# An antibody interface on ribosomal protein L38E

A helical glutamate, flanked in sequence by two lysines, marks the site examined here on the large-subunit ribosomal protein L38E from Ignicoccus. The binder is an antibody Fv. None of the designs has been made or assayed, so all structures and binding outcomes are predictions.

Target sequence: MQSFEELDKRVLSQPNKNVVRCKVTKGAEKSKVKVITSRRMYVIIIPTEKLDEVLNAIKEKTGCENVEIYE

Starting design: VH: EVQLVESGGGLVQPGGSLRLSCAASGYTFSYYSIHWVRQAPGKGLEWIGGISPYSGRTIFSPKFKGRFTISADTSKNTAYLQMNSLRAEDTAVYYCARSGISNAFDYWGQGTLVTVSS VL: DIQMTQSPSSLSASVGDRVTITCRASSSDVRLKVHWYQQKPGKAPKLLIYSTSRLQSGVPSRFSGSRSGTDFTLTISSLQPEDFATYYCQQSLSSSSPPTFGQGTKVEIK

A model of the two together, with the target as the first chain:
């Protein structure tokens, strides 16, 4: 399971994670968010209406503002 | 619906203090920074500072550092602007605004008027 | 500390005119973004354009933004009566960097 809630607990809130960038595939109803750290990539699929909130949470928790959005 | 509501403005004498509140609703408060922007009558927009409610970190315009402080209470979804040693030139409408991922201010409150006059 | 010099300070135009407002940044950093706001008398500013060229949801497509070097422009392709307002640019470099506003441009309808 890779919900935002699980990603938040296991990755975004952990010390020593270095989030380098996010890549987003934006769909009409669902969006795929790739969170790229120095070690590996994490992928979640979320409702597109939540995309802005998720990206802001990542920025606030990790400091990463490097976001690429593909439509 | 995202809303920001400022309160606490009013008339104050020079040298006085005033605390403004920015009550937020309709979104997850800790996920967005809150900024204070003021506008003197007939003048332009002037950024004061901002706070990340998640981390508590603040940034300030050098002009206001030392007289103004910013805080947030996540249990109340509210940010505050504490203004001390007020002067006539601090007379303005004070806005709070939410900063999104782009660092643009996408939602603003209606503003609260602070008048500093003897 | 990045300064934004906005021009003109005011202009008068007719309905249907193309209107262009410019902000010049004191920095040539390619990461610099500029956001544009509309403010009507007695109201809070409203975001029109973010990240230099992206249209905010609900904003008419007659508004557009662009960058050439250190010059950032807001264009209204065909001015409408409801576009009477003051317009501000705001730079951002990162969330840890202080943003600054231009001085504003008052657009009056003839």
């Amino acid at each position: 399971m890779q919900s935002f809630e699980e990603l938040d607990k296991r990755v975004l809130s952990q010390p020593n994670k270095n989030v380098v960038r996010c890549k987003v595939t934006k769909g009409a109803e669902k969006s795929k968010v790739k969170v790229i750290t120095s070690r590996r990539m994490y992928v979640i699929i979320i409702p597109t209406e939540k995309l802005d909130e998720v990206l802001n949470a990542i920025k606030e928790k990790t400091g990463c503002e490097n976001v690429e959005i593909y439509e | 619906e995202v809303q920001l509501v400022e309160s606490g403005g009013g008339l104050v004498q020079p040298g006085g203090s005033l605390r403004l509140s920015c009550a937020a609703s309709g979104y997850t408060f800790s996920y967005y920074s809150i900024h204070w922007v003021r506008q003197a009558p007939g003048k332009g927009l002037e950024w004061i500072g901002g706070i990340s409610p998640y981390s508590g970190r603040t940034i300030f315009s050098p002009k206001f550092k030392g007289r103004f402080t910013i805080s947030a209470d996540t249990s109340k979804n509210t940010a505050y602007l504490q203004m001390n040693s007020l002067r006539a030139e601090d007379t303005a409408v004070y806005y709070c605004a939410r900063s999104g991922i782009s660092n643009a201010f996408d939602y603003w409150g209606q503003g609260t008027l602070v008048t500093v006059s003897s | 500390d990045i300064q934004m010099t906005q021009s003109p300070s005011s202009l008068s135009a007719s309905v249907g005119d193309r209107v262009t407002i410019t902000c010049r940044a004191s920095s040539s950093d390619v990461r610099l973004k500029v956001h544009w706001y509309q403010q009507k008398p007695g109201k809070a500013p409203k975001l029109l354009i973010y990240s230099t060229s992206r249209l905010q949801s609900g904003v008419p497509s007659r508004f557009s933004g662009s960058r050439s070097g250190t010059d950032f422009t807001l264009t209204i392709s065909s001015l409408q009566p409801e576009d009477f307002a003051t317009y501000y640019c705001q730079q951002s470099l990162s969330s840890s960097s202080p943003p600054t506003f231009g001085q504003g441009t008052k657009v009056e309808i003839k």

Binder residues carry the prefix H: (heavy chain) or L: (light chain), and target residues have none. Numbering is sequential along each chain and follows no antibody scheme. Each round starts from, and is compared with, the best design so far, called the working design.

Initially, that glutamate, Glu60, hydrogen-bonds to H:Ser52 and lies against H:Tyr54. CDR-H1 meets Asp52, Glu53, Asn56 and Ala57, while CDR-H3 reaches Asn56, Lys59 and Val67. Both H:Asn103 and L:Ser95 hydrogen-bond to the loop residue Glu65.

## CDR-H2 and its surroundings

Round 1 makes the change H:S55K in CDR-H2, where the serine has no stable target contact. Predicted binding is about the same, and the change is not kept. The lysine hydrogen-bonds to the Lys61 backbone, but a bond made by so flexible a side chain may be worth little.

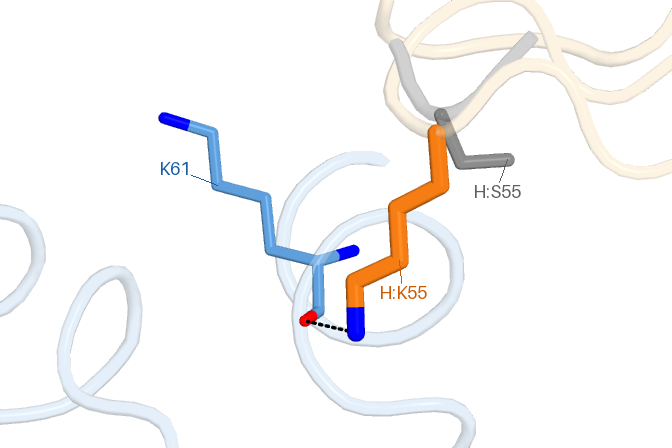
H:S55K near Lys61, with the old side chain in gray, the new one in orange and the target in blue. Each close-up shows one of several predicted models, with close polar atoms joined by dashes; a bond that most other predictions lack is treated as absent in the text.

In round 2, H:Y54E replaces the ring that rests against Glu60 and Lys61. Predicted affinity decreases sharply, so the tyrosine stays. The glutamate still contacts Glu60 and forms a salt bridge with Lys61, but the pose shifts. The ion pair probably cannot repay the loss of aromatic packing and the placement of an acid beside Glu60.

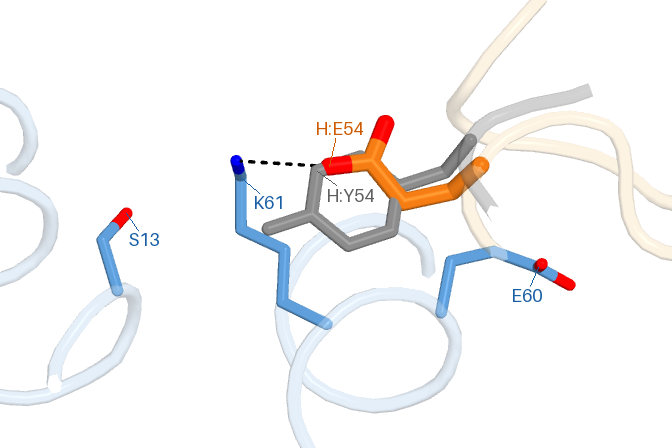
H:Y54E with Ser13, Glu60 and Lys61.

Round 3 combines H:S30D, H:Y54D and H:R98K. The tyrosine lies against Glu60 and Lys61, whereas H:Ser30 in CDR-H1 only grazes Glu60 and H:Arg98 in CDR-H3 only grazes Asp52. The variant is predicted to bind far worse and is discarded. It cannot be placed reliably on the target. An acid at H:54 may again be costly, although no single change is isolated.

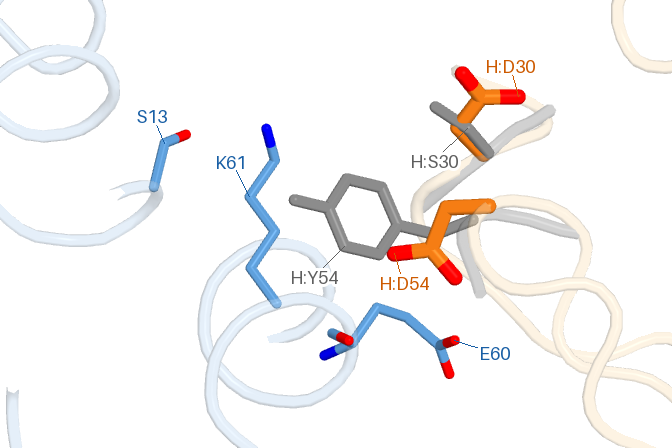
H:Y54D and H:S30D overlaid on the working design's pose, with Ser13, Glu60 and Lys61.

## CDR-H3 along Asp52 to Lys59

Round 4 introduces H:G100N at a glycine whose backbone hydrogen-bonds to Lys59. The change is computed to be favorable and enters the working design. The asparagine itself only brushes Asp52, Asn56 and Lys59. However, H:Tyr32 gains packing against Glu53 and a bond to its backbone, and the H:Ile101 backbone switches its bond from Asn56 to Asp52. The benefit may therefore come from a reseated loop.

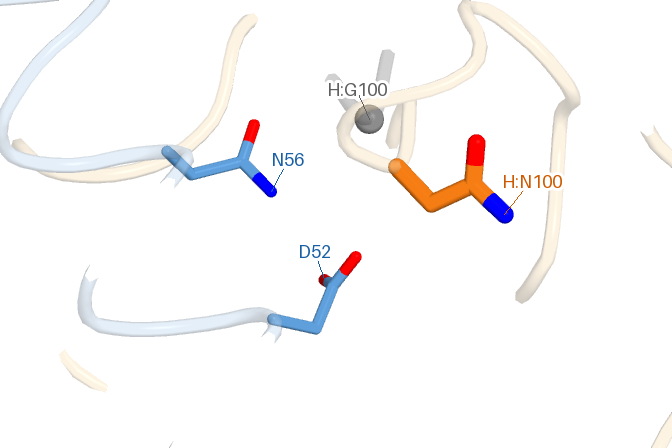
H:G100N with Asp52 and Asn56.

Round 5 tests H:I101S. The isoleucine sits against Leu55, Asn56 and Lys59, with its backbone bonded to Asp52. Predicted binding is stronger, and the serine is carried forward. It retains the backbone bond and the packing with Leu55 and Asn56, while its hydroxyl also bonds to Asp52. The backbones of H:Ser99 and H:Asn100 gain bonds to Asn56 and Lys59, respectively. A small polar side chain plausibly lets the loop fit the helix more closely.

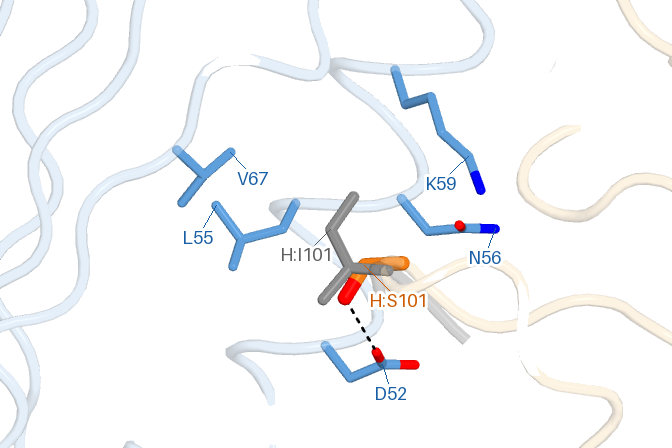
H:I101S with Asp52, Leu55, Asn56, Lys59 and Val67.

## Around Glu60 and Glu65

Round 6 enlarges the ring against Glu60 and Lys61 through H:Y54W. Predicted affinity is essentially unchanged, and the tyrosine remains. Tryptophan rests on Lys61 but gives up the packing with Glu60, while H:Tyr31 gains a hydrogen bond to Asp8. Either ring seems able to cover the aliphatic part of the lysine.

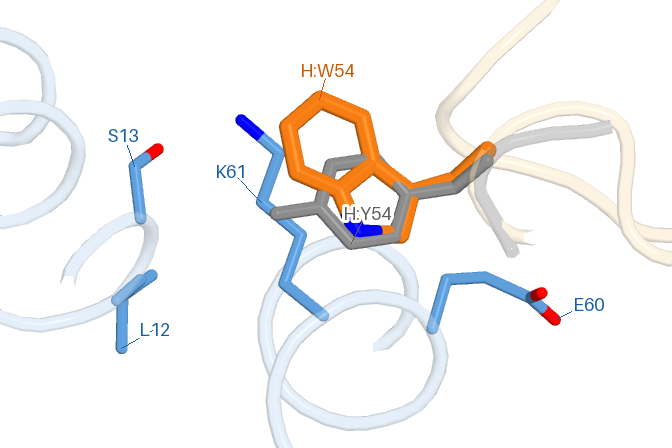
H:Y54W with Leu12, Ser13, Glu60 and Lys61.

In round 7, H:S30E replaces a serine in marginal contact with Glu60. The change is computed to be neutral and is set aside. The glutamate's contact is equally marginal, so its charge apparently finds no partner.

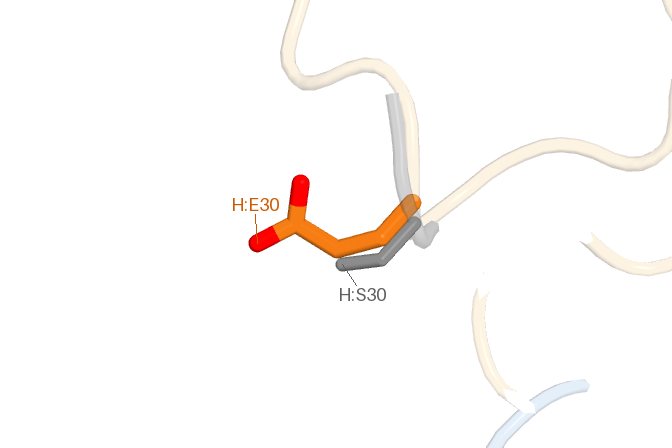
H:S30E, with no target residue near enough to be drawn.

Round 8 makes L:S96N in CDR-L3, where the serine lightly touches Glu65. The variant is about level by the score and is not adopted. Asparagine makes no lasting contact, and a hydrogen bond gained between H:Thr28 and Glu53 brings no evident benefit.

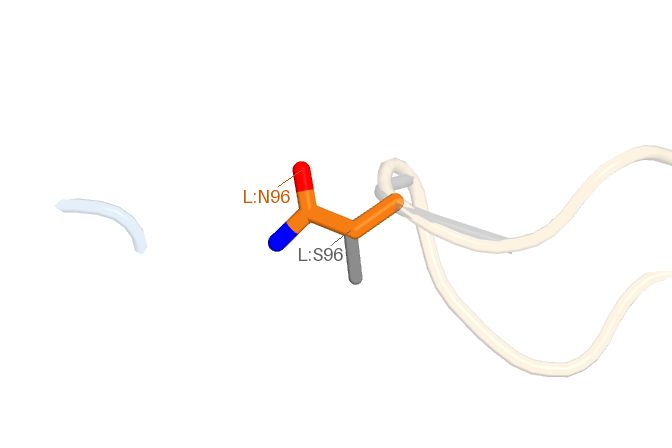
L:S96N, with no target residue within drawing range.

Round 9, H:S33G, removes a CDR-H1 side chain that skims Glu60. Predicted binding hardly moves, and the serine stays. Glycine makes faint contact with Asn56 and Glu60, and H:Tyr32 loses its bond to Asp52, which suggests that this bond is dispensable here.

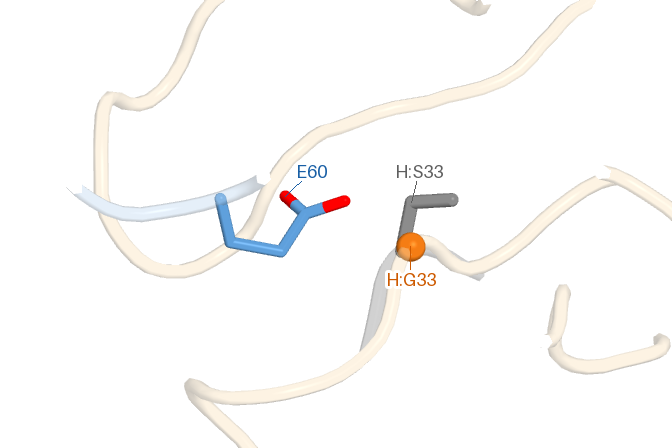
H:S33G beside Glu60.

## The heavy-chain loops across the helical face

Round 10 joins H:Y31P, H:Y32R and H:S101K. H:Tyr31 nestles among Phe4, Glu53, Ala57 and Lys61. H:Tyr32 and H:Ser101 both bond to Asp52 and contact Asn56, and the serine also meets Leu55. Predicted binding is far weaker, and the set is rejected. No dependable pose emerges. Two lost rings, a proline-constrained backbone and a long side chain at H:101 could each contribute.

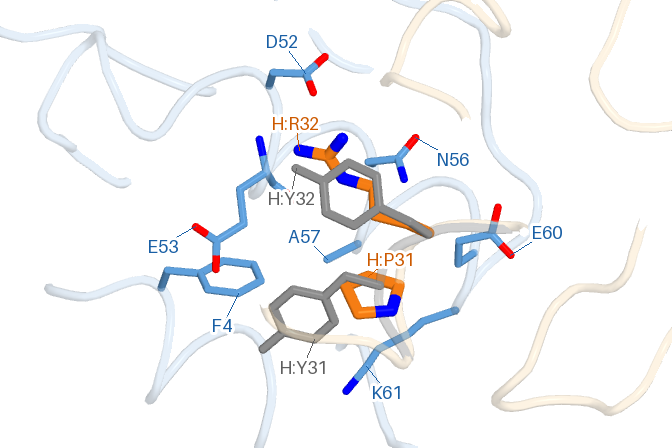
H:Y31P and H:Y32R overlaid on the working design's pose, with Phe4, Asp52, Glu53, Asn56, Ala57, Glu60 and Lys61.

Round 11 applies H:Y31M, H:S52N and H:Y54Q, replacing the broadly packed H:Tyr31, the serine bonded to Glu60, and the ring over Glu60 and Lys61. The variant is greatly inferior by the score and is dropped. Asparagine bonds to both the side chain and backbone of Glu60, but methionine keeps only Glu53 and Ala57, and glutamine scarcely reaches Lys61. The added hydrogen bonding apparently fails to replace the aromatic packing.

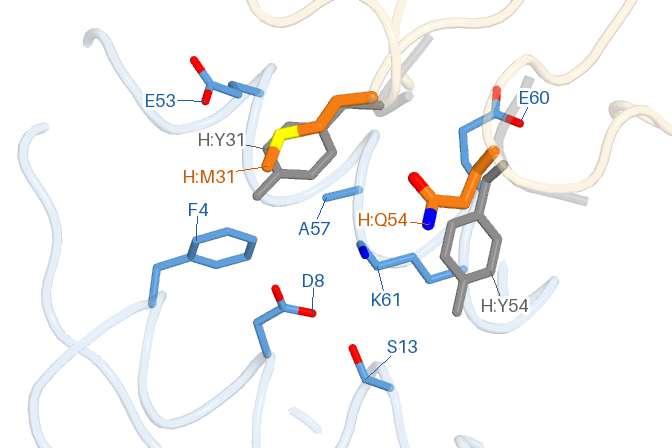
H:Y31M and H:Y54Q with Phe4, Asp8, Ser13, Glu53, Ala57, Glu60 and Lys61.

Round 12 repeats H:S55K, now with the altered CDR-H3, at a serine that still lacks a stable contact. Predicted affinity again holds steady, and the working design stands. The lysine only brushes Glu60 and Lys61, probably too loosely to matter.

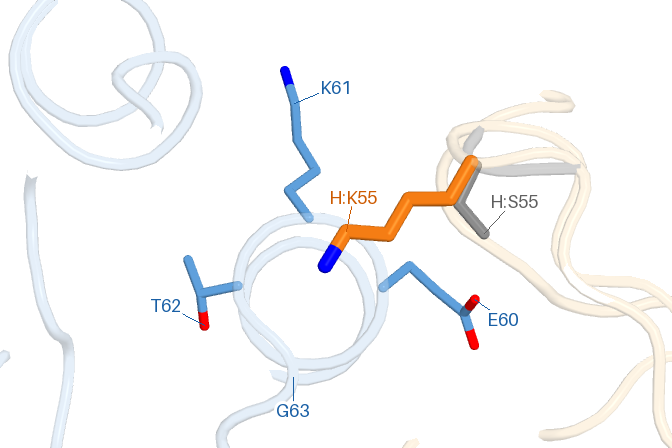
H:S55K with Glu60, Lys61, Thr62 and Gly63.

Round 13 combines H:S30D, H:S99D and the reversion H:S101I. H:Ser30 grazes Glu60, the H:Ser99 backbone bonds to Asn56, and H:Ser101 engages Asp52, Leu55 and Asn56. The combination is computed to be unfavorable and is not kept. H:Asp30 remains peripheral, while H:Asp99 forms a salt bridge with Lys59 but sits near the like-charged Glu60. Isoleucine contacts Leu55, Lys59 and Val67, and its backbone bonds to Asn56. Neither it nor H:Tyr32 bonds to Asp52. These losses and the repulsion may outweigh the gains, which include a bond from H:Ser33 to Glu60.

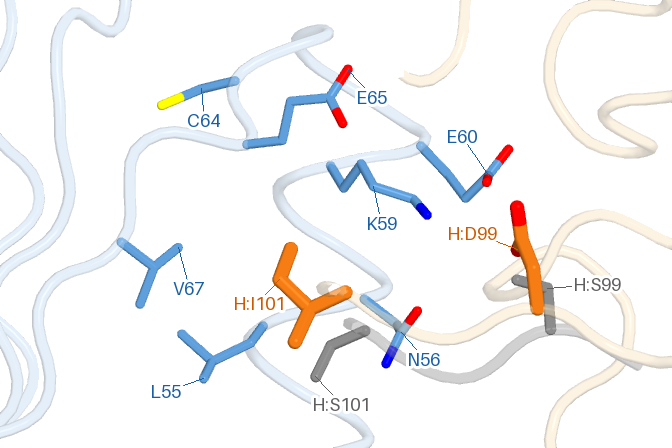
H:S101I and H:S99D with Leu55, Asn56, Lys59, Glu60, Cys64, Glu65 and Val67.

Round 14 makes H:Y32D, H:S52V and H:Y54F. H:Tyr32 engages Asp52 and Asn56, H:Ser52 bonds to Glu60, and H:Tyr54 covers Glu60 and Lys61. Predicted affinity decreases steeply, and none of the changes is retained. Without a reliable pose, the cause is uncertain. Aspartate would face the acidic Asp52 and Glu53, and valine has no hydroxyl to offer Glu60, so the conservative phenylalanine need not be responsible.

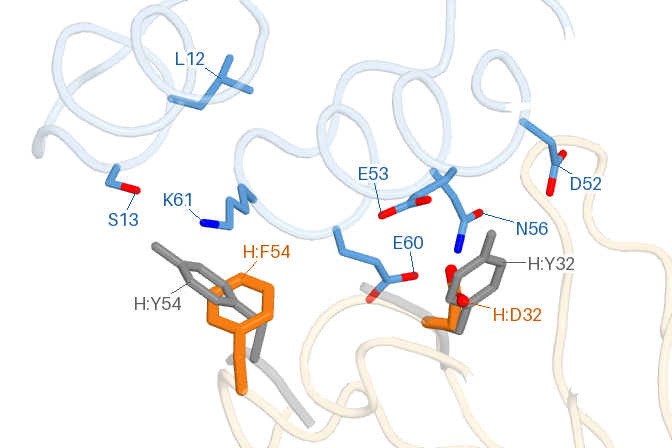
H:Y54F and H:Y32D overlaid on the working design's pose, with target residues including Asp52, Glu53, Asn56, Glu60 and Lys61.

In round 15, H:N100K replaces the asparagine whose backbone bonds to Lys59. The variant is predicted to bind worse, so asparagine stays. The backbone bond survives, and H:Tyr32 loses its bond to Asp52. Because round 9 tolerates that same loss, the contacts do not explain this result.

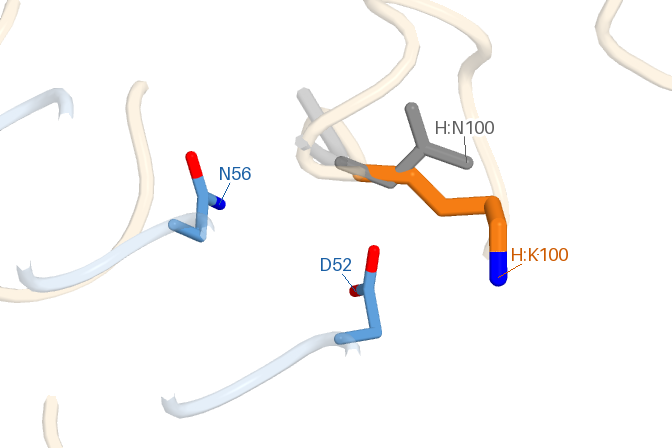
H:N100K with Asp52 and Asn56.

## The flanks of the site

Round 16 tests L:R54Q in CDR-L2. The arginine forms a salt bridge with Glu71 but lies near the positive Lys26, on a target strand. Predicted binding is similar, and the arginine is retained. Glutamine has no persistent contact, while H:Tyr31 gains a bond to Asp8. Removing an attraction and a repulsion together may roughly cancel.

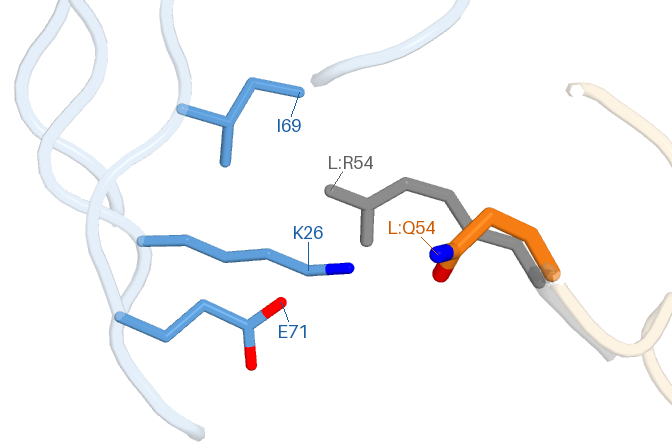
L:R54Q with Lys26, Ile69 and Glu71.

Round 17 combines H:S30E, H:Y54W and H:S55K. H:Ser30 skims Glu60, H:Tyr54 rests on Glu60 and Lys61, and H:Ser55 has no regular partner. Predicted affinity increases, and all three changes are adopted. H:Glu30 now forms a salt bridge with Lys61, despite lying near Asp8. Tryptophan lies against Ser13 and Lys61, and H:Lys55 loosely borders Glu60 through Gly63. H:Tyr31 gains packing and a hydrogen bond with Asp8, and the H:Ser33 backbone bonds to Glu60, although H:Tyr32 loses its bond to Asp52. Each change is about neutral alone, which suggests cooperation around Lys61 without showing that all three are needed.

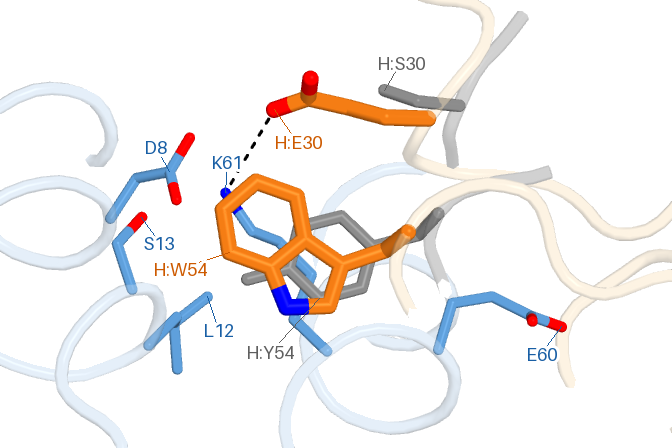
H:Y54W and H:S30E with Asp8, Leu12, Ser13, Glu60 and Lys61.

## The whole interface

The best design overall carries H:S30E, H:Y54W, H:S55K, H:G100N and H:I101S. It is predicted to bind far better than the starting Fv, and its interface is modelled with confidence.

Final design: VH: EVQLVESGGGLVQPGGSLRLSCAASGYTFEYYSIHWVRQAPGKGLEWIGGISPWKGRTIFSPKFKGRFTISADTSKNTAYLQMNSLRAEDTAVYYCARSNSSNAFDYWGQGTLVTVSS VL: DIQMTQSPSSLSASVGDRVTITCRASSSDVRLKVHWYQQKPGKAPKLLIYSTSRLQSGVPSRFSGSRSGTDFTLTISSLQPEDFATYYCQQSLSSSSPPTFGQGTKVEIK

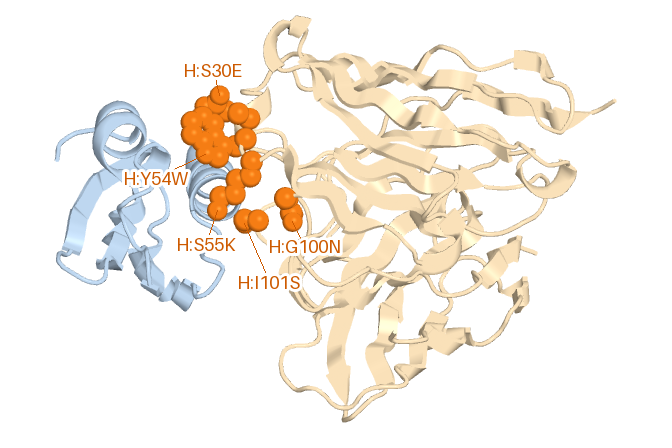
The final complex, with the target in pale blue, the binder in pale orange and side chains that differ from the start as orange spheres.

The predictions favor a binder that covers the helical face with heavy-chain aromatic rings: tyrosine at H:31 and H:32, and tyrosine or tryptophan at H:54 against Lys61. The evidence is most direct for H:54, since the other two are changed only in combinations. Tryptophan is favored when accompanied by glutamate at H:30 and lysine at H:55.

Around these rings, the predictions favor small, neutral polar residues. Asparagine at H:100 and serine at H:101 suit a CDR-H3 whose backbone bonds to Asp52, Asn56 and Lys59. Serines at H:33 and H:52 engage Glu60, while H:Asn103 and L:Ser95, neither of them varied, hold Glu65.

The predictions disfavor an acid at H:54, lysine at H:100, isoleucine in place of serine at H:101, and combinations that strip away the rings. A new salt bridge is a poor reason to give up packing, particularly here, where an acid reaching for Lys59 or Lys61 can also land beside Glu60.